Side-chain swaps in a minibinder against a Phytoplasma protein

The binder covered a largely helical surface near the start of the target chain, where hydrophobic side chains lay among charged and polar ones. The target was the tRNA nucleotidyltransferase/poly(A) polymerase RNA and SrmB-binding domain-containing protein from Phytoplasma, and the binder was a 63-residue minibinder.

Target sequence: MLRIFYFKSKLNFSVEEKTEKFLKDNIALINKLRSFFIFREFNKILKQPYVNLTFNYLLYTKAIYCLKSLISGILFFIEYKLEIIDPDFFFIIAVYLNNKVFYDFSFPYNQRIKIIKLVALLKQKYPFLSNLNKFEISNLQKKFLKTGLF

Starting binder sequence: YSPEVREAIEAAKEAIRSGNEGRIAQYALIVELLSELEDDEEVAELANRAFDLLDKLVDRRNQ

Modelled complex:
Amino acid sequence: MLRIFYFKSKLNFSVEEKTEKFLKDNIALINKLRSFFIFREFNKILKQPYVNLTFNYLLYTKAIYCLKSLISGILFFIEYKLEIIDPDFFFIIAVYLNNKVFYDFSFPYNQRIKIIKLVALLKQKYPFLSNLNKFEISNLQKKFLKTGLF
Amino acid sequence: YSPEVREAIEAAKEAIRSGNEGRIAQYALIVELLSELEDDEEVAELANRAFDLLDKLVDRRNQ
Repeated sequence: MLRIFYFKSKLNFSVEEKTEKFLKDNIALINKLRSFFIFREFNKILKQPYVNLTFNYLLYTKAIYCLKSLISGILFFIEYKLEIIDPDFFFIIAVYLNNKVFYDFSFPYNQRIKIIKLVALLKQKYPFLSNLNKFEISNLQKKFLKTGLF
Repeated sequence: YSPEVREAIEAAKEAIRSGNEGRIAQYALIVELLSELEDDEEVAELANRAFDLLDKLVDRRNQ
């Protein structure tokens, strides 16, 4: 069921009105998915060119409310409207905002360790991310992409 | 199968044969949702075929 959001992130195609109604009427079926399947499909979405538009579509369809602790991270990136969302940066922010992400989803060991270290660094340098504006958040991501650090 | 499910199955098969990305995406979603509502493995496999084909077509177009 999350696969339509994957293809929307990959192609940015228009969903026909009849199909969209059917999707919205059945969106609660996402709640039947195990956390492993949610995590696998969400990782695929994060790698696609239209991820920011897909986040808006998750909110529009109310699918976002079925994604467990990922909600806070998704809403953060919707609010800040960054043009590019790096998958690793997304999870660092998502865990920073809500550490339940580590309890809801099974990360590979090396990724988990990396996120823990970087969240700790981020909390030390920016104890209130909400005080940063769009340009400051964008610069944090750019620095992360260049150096692997903040 | 109900007439609605049968119609969706045939529409998805036709979409696959056509190679039209938009039609494949629409009917793949419909068939996937129906497979979950009906708890039907054959319908789920049809949805998998449609999405796999769509993935391949998109990858070729972008190369």

Binder helix 2 lay across target M1, I4, T19, F22, L23 and L29 and reached the target loop from F13 to E16. Binder helix 3 met target R3, Y6, F7, K10 and L11. All structures and binding effects described here, however plausible, were computed rather than measured. Each variant was made from and compared with the best binder up to that point, called the reference.

(1) F51V replaced a helix 3 phenylalanine that rested against target R3 and F7. The variant's predicted engagement with the target faded. No reliable bound arrangement emerged, but the short valine probably could not cover the arginine stem and aromatic ring as phenylalanine had.

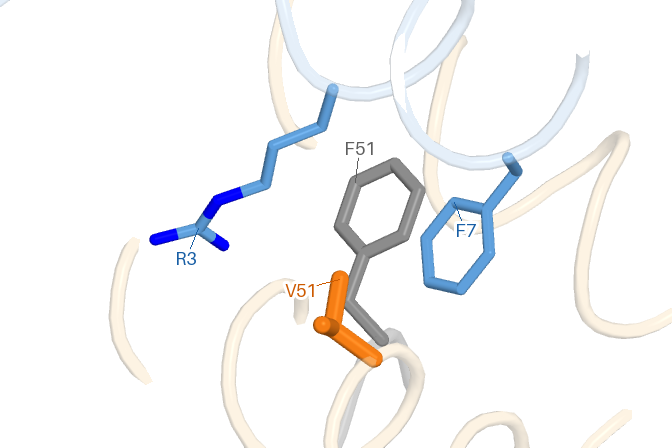
F51V beside target R3 and F7, with the old side chain in gray, the new one in orange and target residues in blue. The close-ups each come from a single predicted structure, whose polar contacts are dashed; the discussion ignores those that don't recur across predictions.

(2) Q26D/E36I/L37Y/L54V altered both interface helices. Binder Q26 had hydrogen-bonded to target T19 and the backbone of S14 and E16. Binder L37 and, marginally, E36 had met target L29, while binder L54 had met target F7. With these swaps, the design ended up a weaker binder in the prediction. It could not be placed with confidence, so the cause remained open, although aspartate lacks glutamine's reach and hydrogen-bond donor.

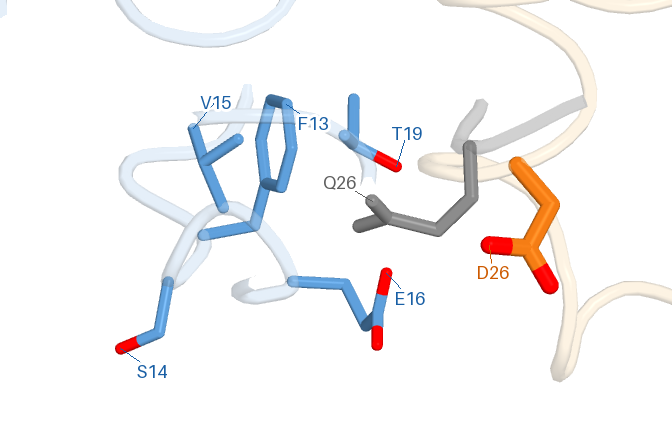
Q26D with target F13, S14, V15, E16 and T19.

(3) L29F enlarged a helix 2 leucine seated among target I4, T19 and L23. The binder bearing L29F was predicted to engage the target far more tightly than the reference did. Phenylalanine kept those partners and added target M1, suggesting that the ring filled this mostly hydrophobic hollow more completely. Elsewhere, binder E21 reached target L11, binder A25 reached target F7, and binder R23 formed a salt bridge with target E16. This variant became the reference.

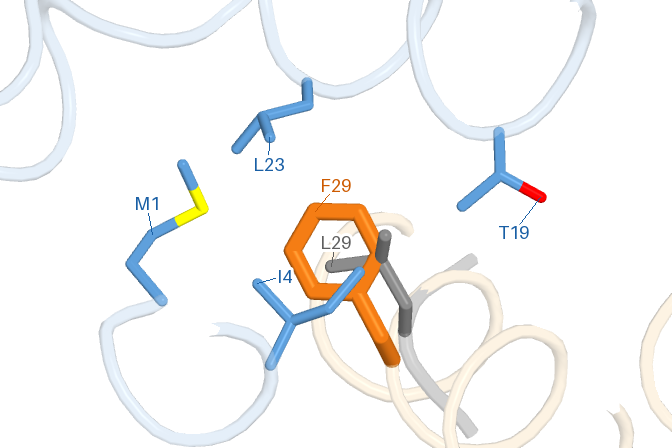
L29F with target M1, I4, T19 and L23.

(4) N48Q/D55I changed polar positions on helix 3. Binder N48 had hydrogen-bonded to target R3, while D55 had hydrogen-bonded to target Y6, touched F7 and formed a salt bridge with K10. Modelled engagement fell sharply. Q48 retained its hydrogen bond, but I55 kept only target F7, and binder D59 also lost its bridge to target K10. Depriving that lysine of acidic partners was a plausible cause, though the swaps were not tested separately.

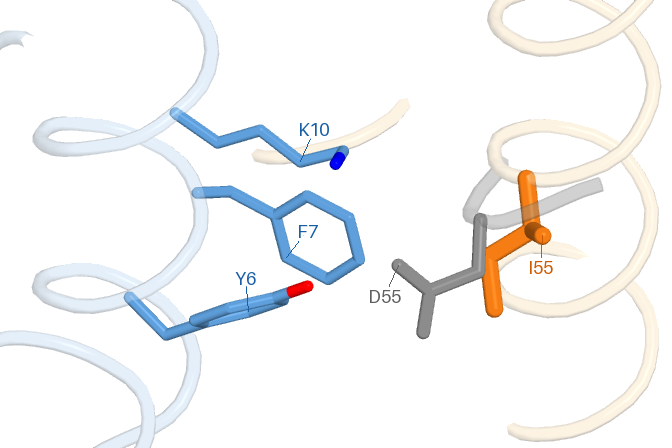
D55I with target Y6, F7 and K10.

(5) L33V/V58I shortened a helix 2 leucine touching target M1, F22, N26 and L29, and lengthened a helix 3 valine touching target K10 and L11. The pair yielded a stronger predicted binder. V33 gave up target L29 and I58 added target F7, while binder L54 lost contact with target L11. The extra reach of isoleucine may have outweighed those losses, but either swap could have contributed. Both were carried into the new reference.

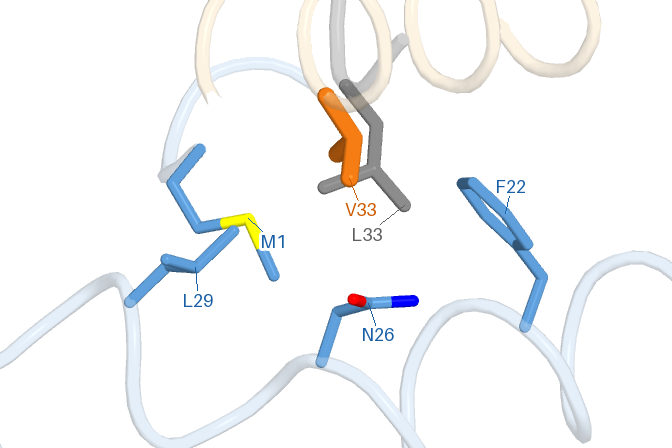
L33V with target M1, F22, N26 and L29.

(6) A44G removed the methyl group of a helix 3 alanine that had no persistent contact with the target. The binder bearing it was expected to engage about as tightly as the reference did. Glycine likewise stayed clear of the target, which probably explained the indifference. The swap was not retained.

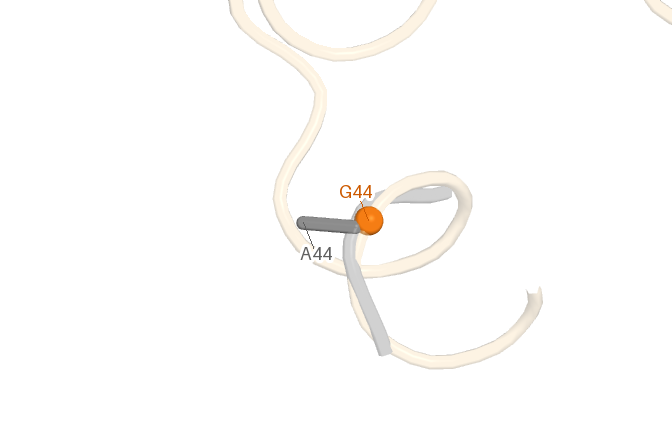
A44G, with no target residue near enough to be drawn.

(7) F29Y/E36N/I58R/R61D involved binder F29, seated among target M1, I4, T19 and L23, and binder I58, lying against target F7, K10 and L11. Binder E36 and R61 had only grazed target L29 and L11, respectively. Predicted engagement faded greatly, and no dependable complex was obtained. A hydroxyl in the hydrophobic hollow or a positive charge beside target K10 could each have been costly.

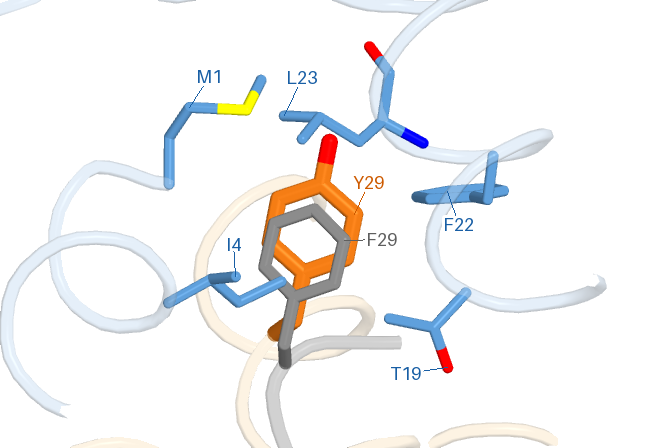
F29Y with target M1, I4, T19, F22 and L23.

(8) R23N/A25M/E36K/F51Q replaced the arginine paired with target E16, the alanine against target F7 and F13, the glutamate skimming target L29, and the phenylalanine against target R3 and F7. The design ended up a far weaker binder by computation. Its position on the target was uncertain. Loss of the ring at binder position 51 was one likely contributor, given the result for F51V.

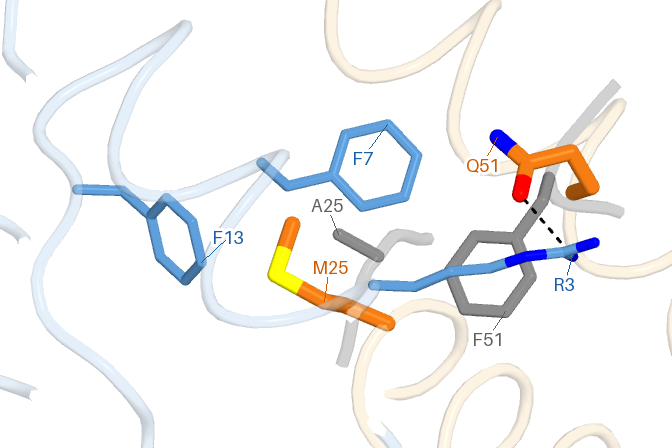
A25M and F51Q with target R3, F7 and F13.

(9) L54F put an aromatic ring in place of a helix 3 leucine that leaned on target F7. The resulting binder was predicted to hold the target far less tightly than the reference did. F54 touched target F7, K10 and L11, but binder D55 and I58 both lost contact with target F7. The ring appeared to gain its contacts by crowding its neighbours away from theirs.

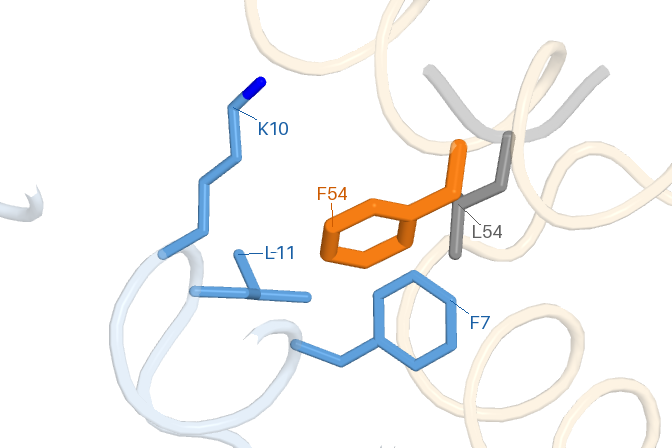
L54F with target F7, K10 and L11.

(10) R23K/L34M made conservative changes on helix 2, where R23 formed a salt bridge with target E16 and L34 lay against target F22. Computed engagement remained about steady. M34 preserved its contact, K23 only brushed target E16, and binder Y27 gained a hydrogen bond to that glutamate, perhaps offsetting the lost bridge. Neither swap was kept.

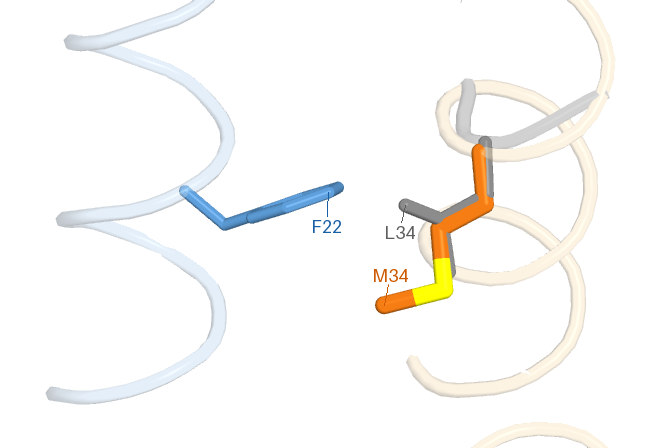
L34M with target F22.

(11) G22L added a large side chain at a helix 2 glycine that lightly touched target L11 and F13. The swap left a weaker predicted binder. L22 settled against target F13, but binder E21, R23 and A25 lost their respective interactions with target L11, E16 and F7. Despite some gains elsewhere, leucine seemed too bulky for this part of the helix to sit as before.

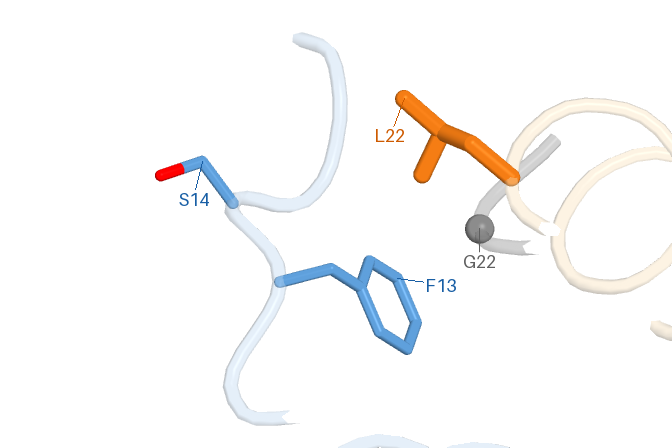
G22L with target F13 and S14.

(12) E4Y/A25M changed a helix 1 glutamate at the fringe of target F22 and the helix 2 alanine against target F7 and F13. The binder bearing both was modelled as engaging far less tightly than the reference. Y4 remained peripheral and M25 kept the alanine's partners, but nearby interactions were lost, including the bridge from binder R23 to target E16. Methionine may have wedged the surfaces apart, although its effect was not isolated.

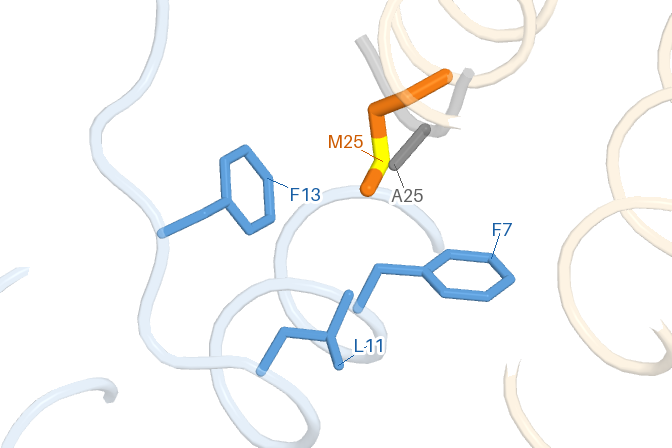
A25M with target F7, L11 and F13.

(13) Q26V/E41P replaced the glutamine hydrogen-bonded to the target loop backbone and T19, together with a helix 3 glutamate that made no lasting target contact. Predicted engagement dropped steeply. The binder shifted, bringing V26 against target T19, F22 and L23 without the former hydrogen bonds, while P41 stayed off the interface. Loss of the polar anchor probably mattered, and proline may also have disturbed its helix.

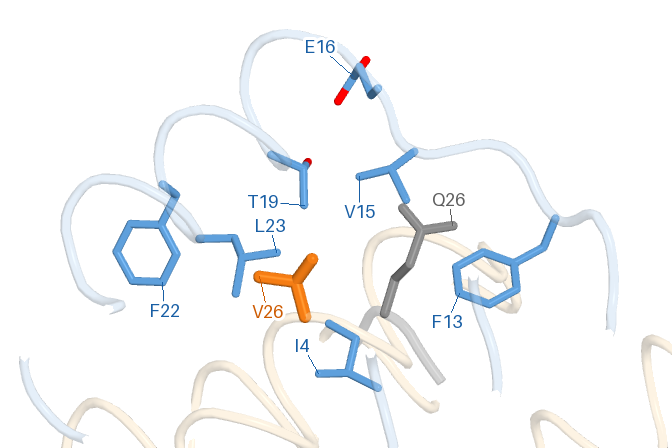
Q26V with target I4, F13, V15, E16, T19, F22 and L23.

(14) Q26I changed only that glutamine, which had lain along target F13, V15, E16 and T19 as well as making its hydrogen bonds. With this swap alone, the design ended up a far weaker predicted binder. No trustworthy binding geometry was found. Because an isoleucine side chain cannot hydrogen-bond, the result supported a role for the glutamine amide in positioning the binder on the loop.

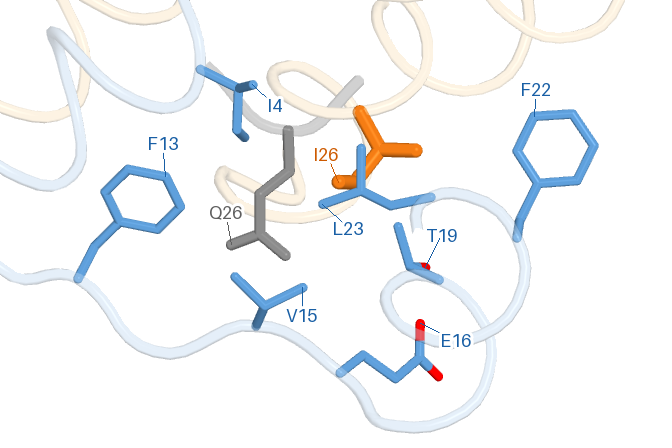
Q26I with target I4, F13, V15, E16, T19, F22 and L23.

(15) F29D/E32Q replaced the ring in the hydrophobic hollow and a helix 2 glutamate that bonded to the backbone of target M1 and formed a salt bridge with target R3. This binder was expected to engage less tightly than the reference. D29 touched target M1 and I4 and hydrogen-bonded to the M1 backbone, but no longer reached T19 or L23. Q32 only skimmed its former partners. The new hydrogen bond probably fell short of repaying the lost packing and charge pairing.

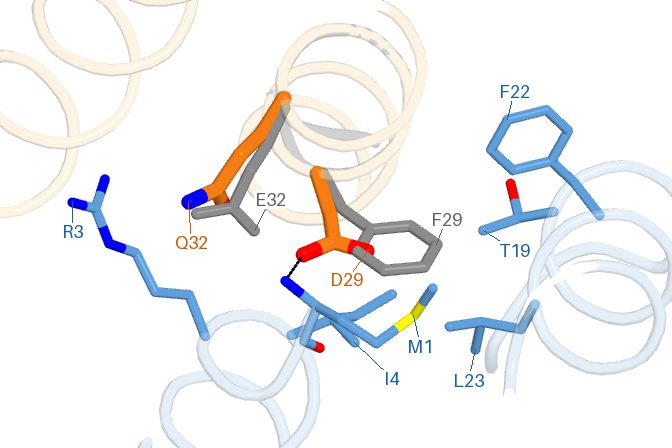
F29D and E32Q with target M1, R3, I4, T19, F22 and L23.

(16) A12L/G22A/E36V/D55E spanned all three helices. Binder A12 had no regular target contact, G22 grazed target L11 and F13, E36 grazed target L29, and D55 touched target F7 and paired with K10. Predicted engagement intensified. A22 now rested on target F13 and V36 on target L29, while L12 stayed off the interface. E55 kept the salt bridge and exchanged target F7 for packing and a hydrogen bond with Y6. Together, these gains apparently outweighed losses that included the bond from binder Q26 to the backbone of target S14. All four swaps entered the reference.

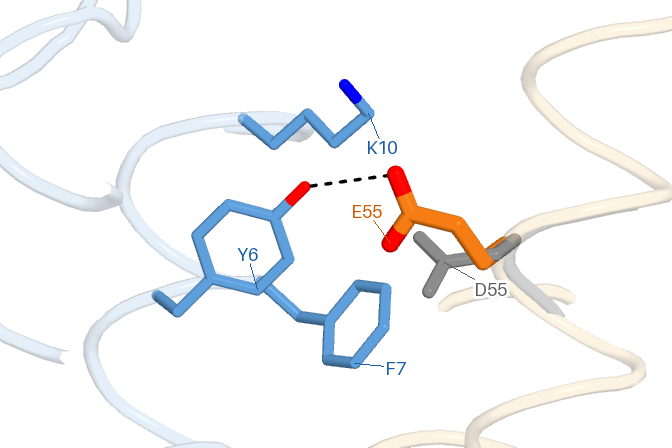
D55E with target Y6, F7 and K10.

(17) E21Q/A22K/F29L/E32D altered helix 2, where E21 brushed target L11, A22 met target F13, F29 filled the hollow, and E32 engaged target M1 and R3. The swaps produced a far weaker binder in the model. Q21 and K22 had no stable partners, binder L29 reached only target I4 and L23, and D32 held target M1 but lost R3. Binder D52 and E55 paired with that arginine instead, which seemingly could not offset the poorer packing.

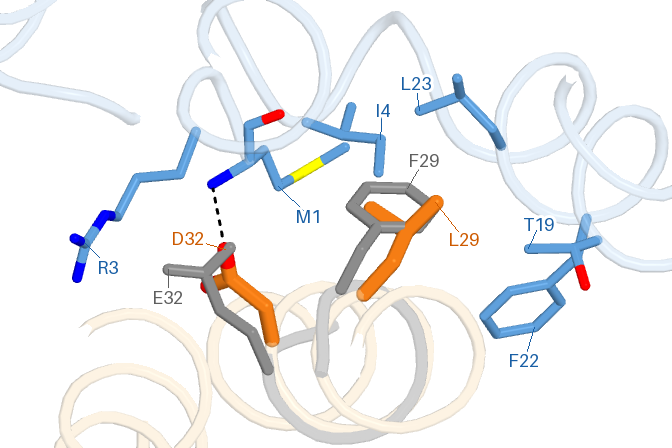
F29L and E32D with target M1, R3, I4, T19, F22 and L23.

(18) E7S/E21L/R23I/L54H changed a helix 1 glutamate away from the interface and the residues that brushed target L11, paired with target E16 and leaned on target F7. The binder bearing them was predicted to engage far less tightly than the reference. I23 still touched target E16 but could not form a salt bridge, and the other contacts were unchanged. The lost charge pair and a more polar histidine against target F7 may have contributed, but contacts alone did not explain so large a decline.

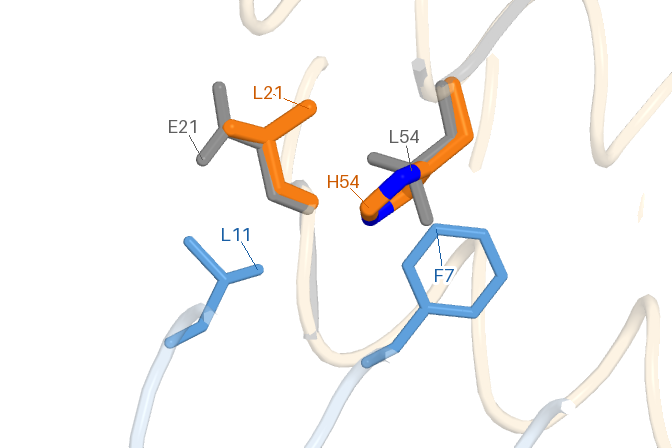
L54H and E21L with target F7 and L11.

(19) I58R introduced a charge at the helix 3 isoleucine lying against target F7, K10 and L11. Computed engagement faded markedly. R58 retained target K10 and L11 but lost F7. Reduced hydrophobic packing and repulsion from the lysine were the likely causes, and the reference stood.

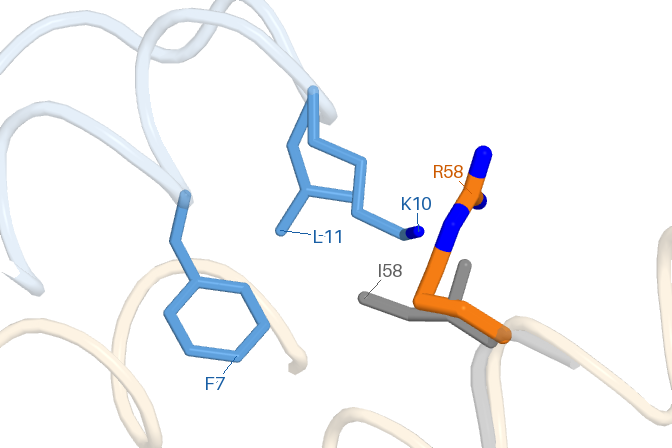
I58R with target F7, K10 and L11.

The best design overall was variant 16, which carried A12L/G22A/L29F/L33V/E36V/D55E/V58I relative to the start. It was predicted to bind far better than the starting design, and its interface was modelled with confidence.

Final binder sequence: YSPEVREAIEALKEAIRSGNEARIAQYAFIVEVLSVLEDDEEVAELANRAFDLLEKLIDRRNQ

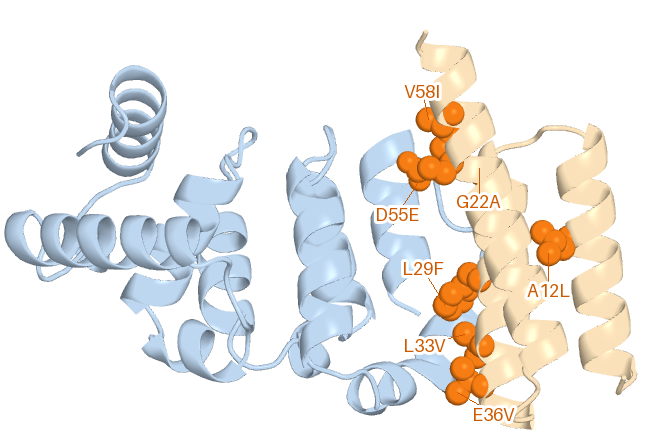
The final complex, with the target in pale blue, the binder in pale orange and side chains that differ from the start as orange spheres.

On binder helix 2, the predictions favored phenylalanine at position 29, among target M1, I4, T19 and L23, and glutamine at 26, hydrogen-bonded to the target loop and T19. On helix 3, they favored phenylalanine at 51, leucine at 54 and an aliphatic residue such as isoleucine at 58, all gathered around target F7.

Less direct evidence, mostly from combined swaps, favored alanines at binder positions 22 and 25 beside target F13, and compact hydrophobic residues at 33 and 36 toward target F22 and L29. It also favored complementary charges, with binder E32 opposite target R3, an acid at binder position 55 opposite target K10, and a basic residue at binder position 23 near target E16. The changes to avoid in the binder, according to the predictions, were hydrophobic replacements at 26, smaller or more polar residues at 29 and 51, excess bulk at 22, 54 and probably 25, and a positive charge at 58.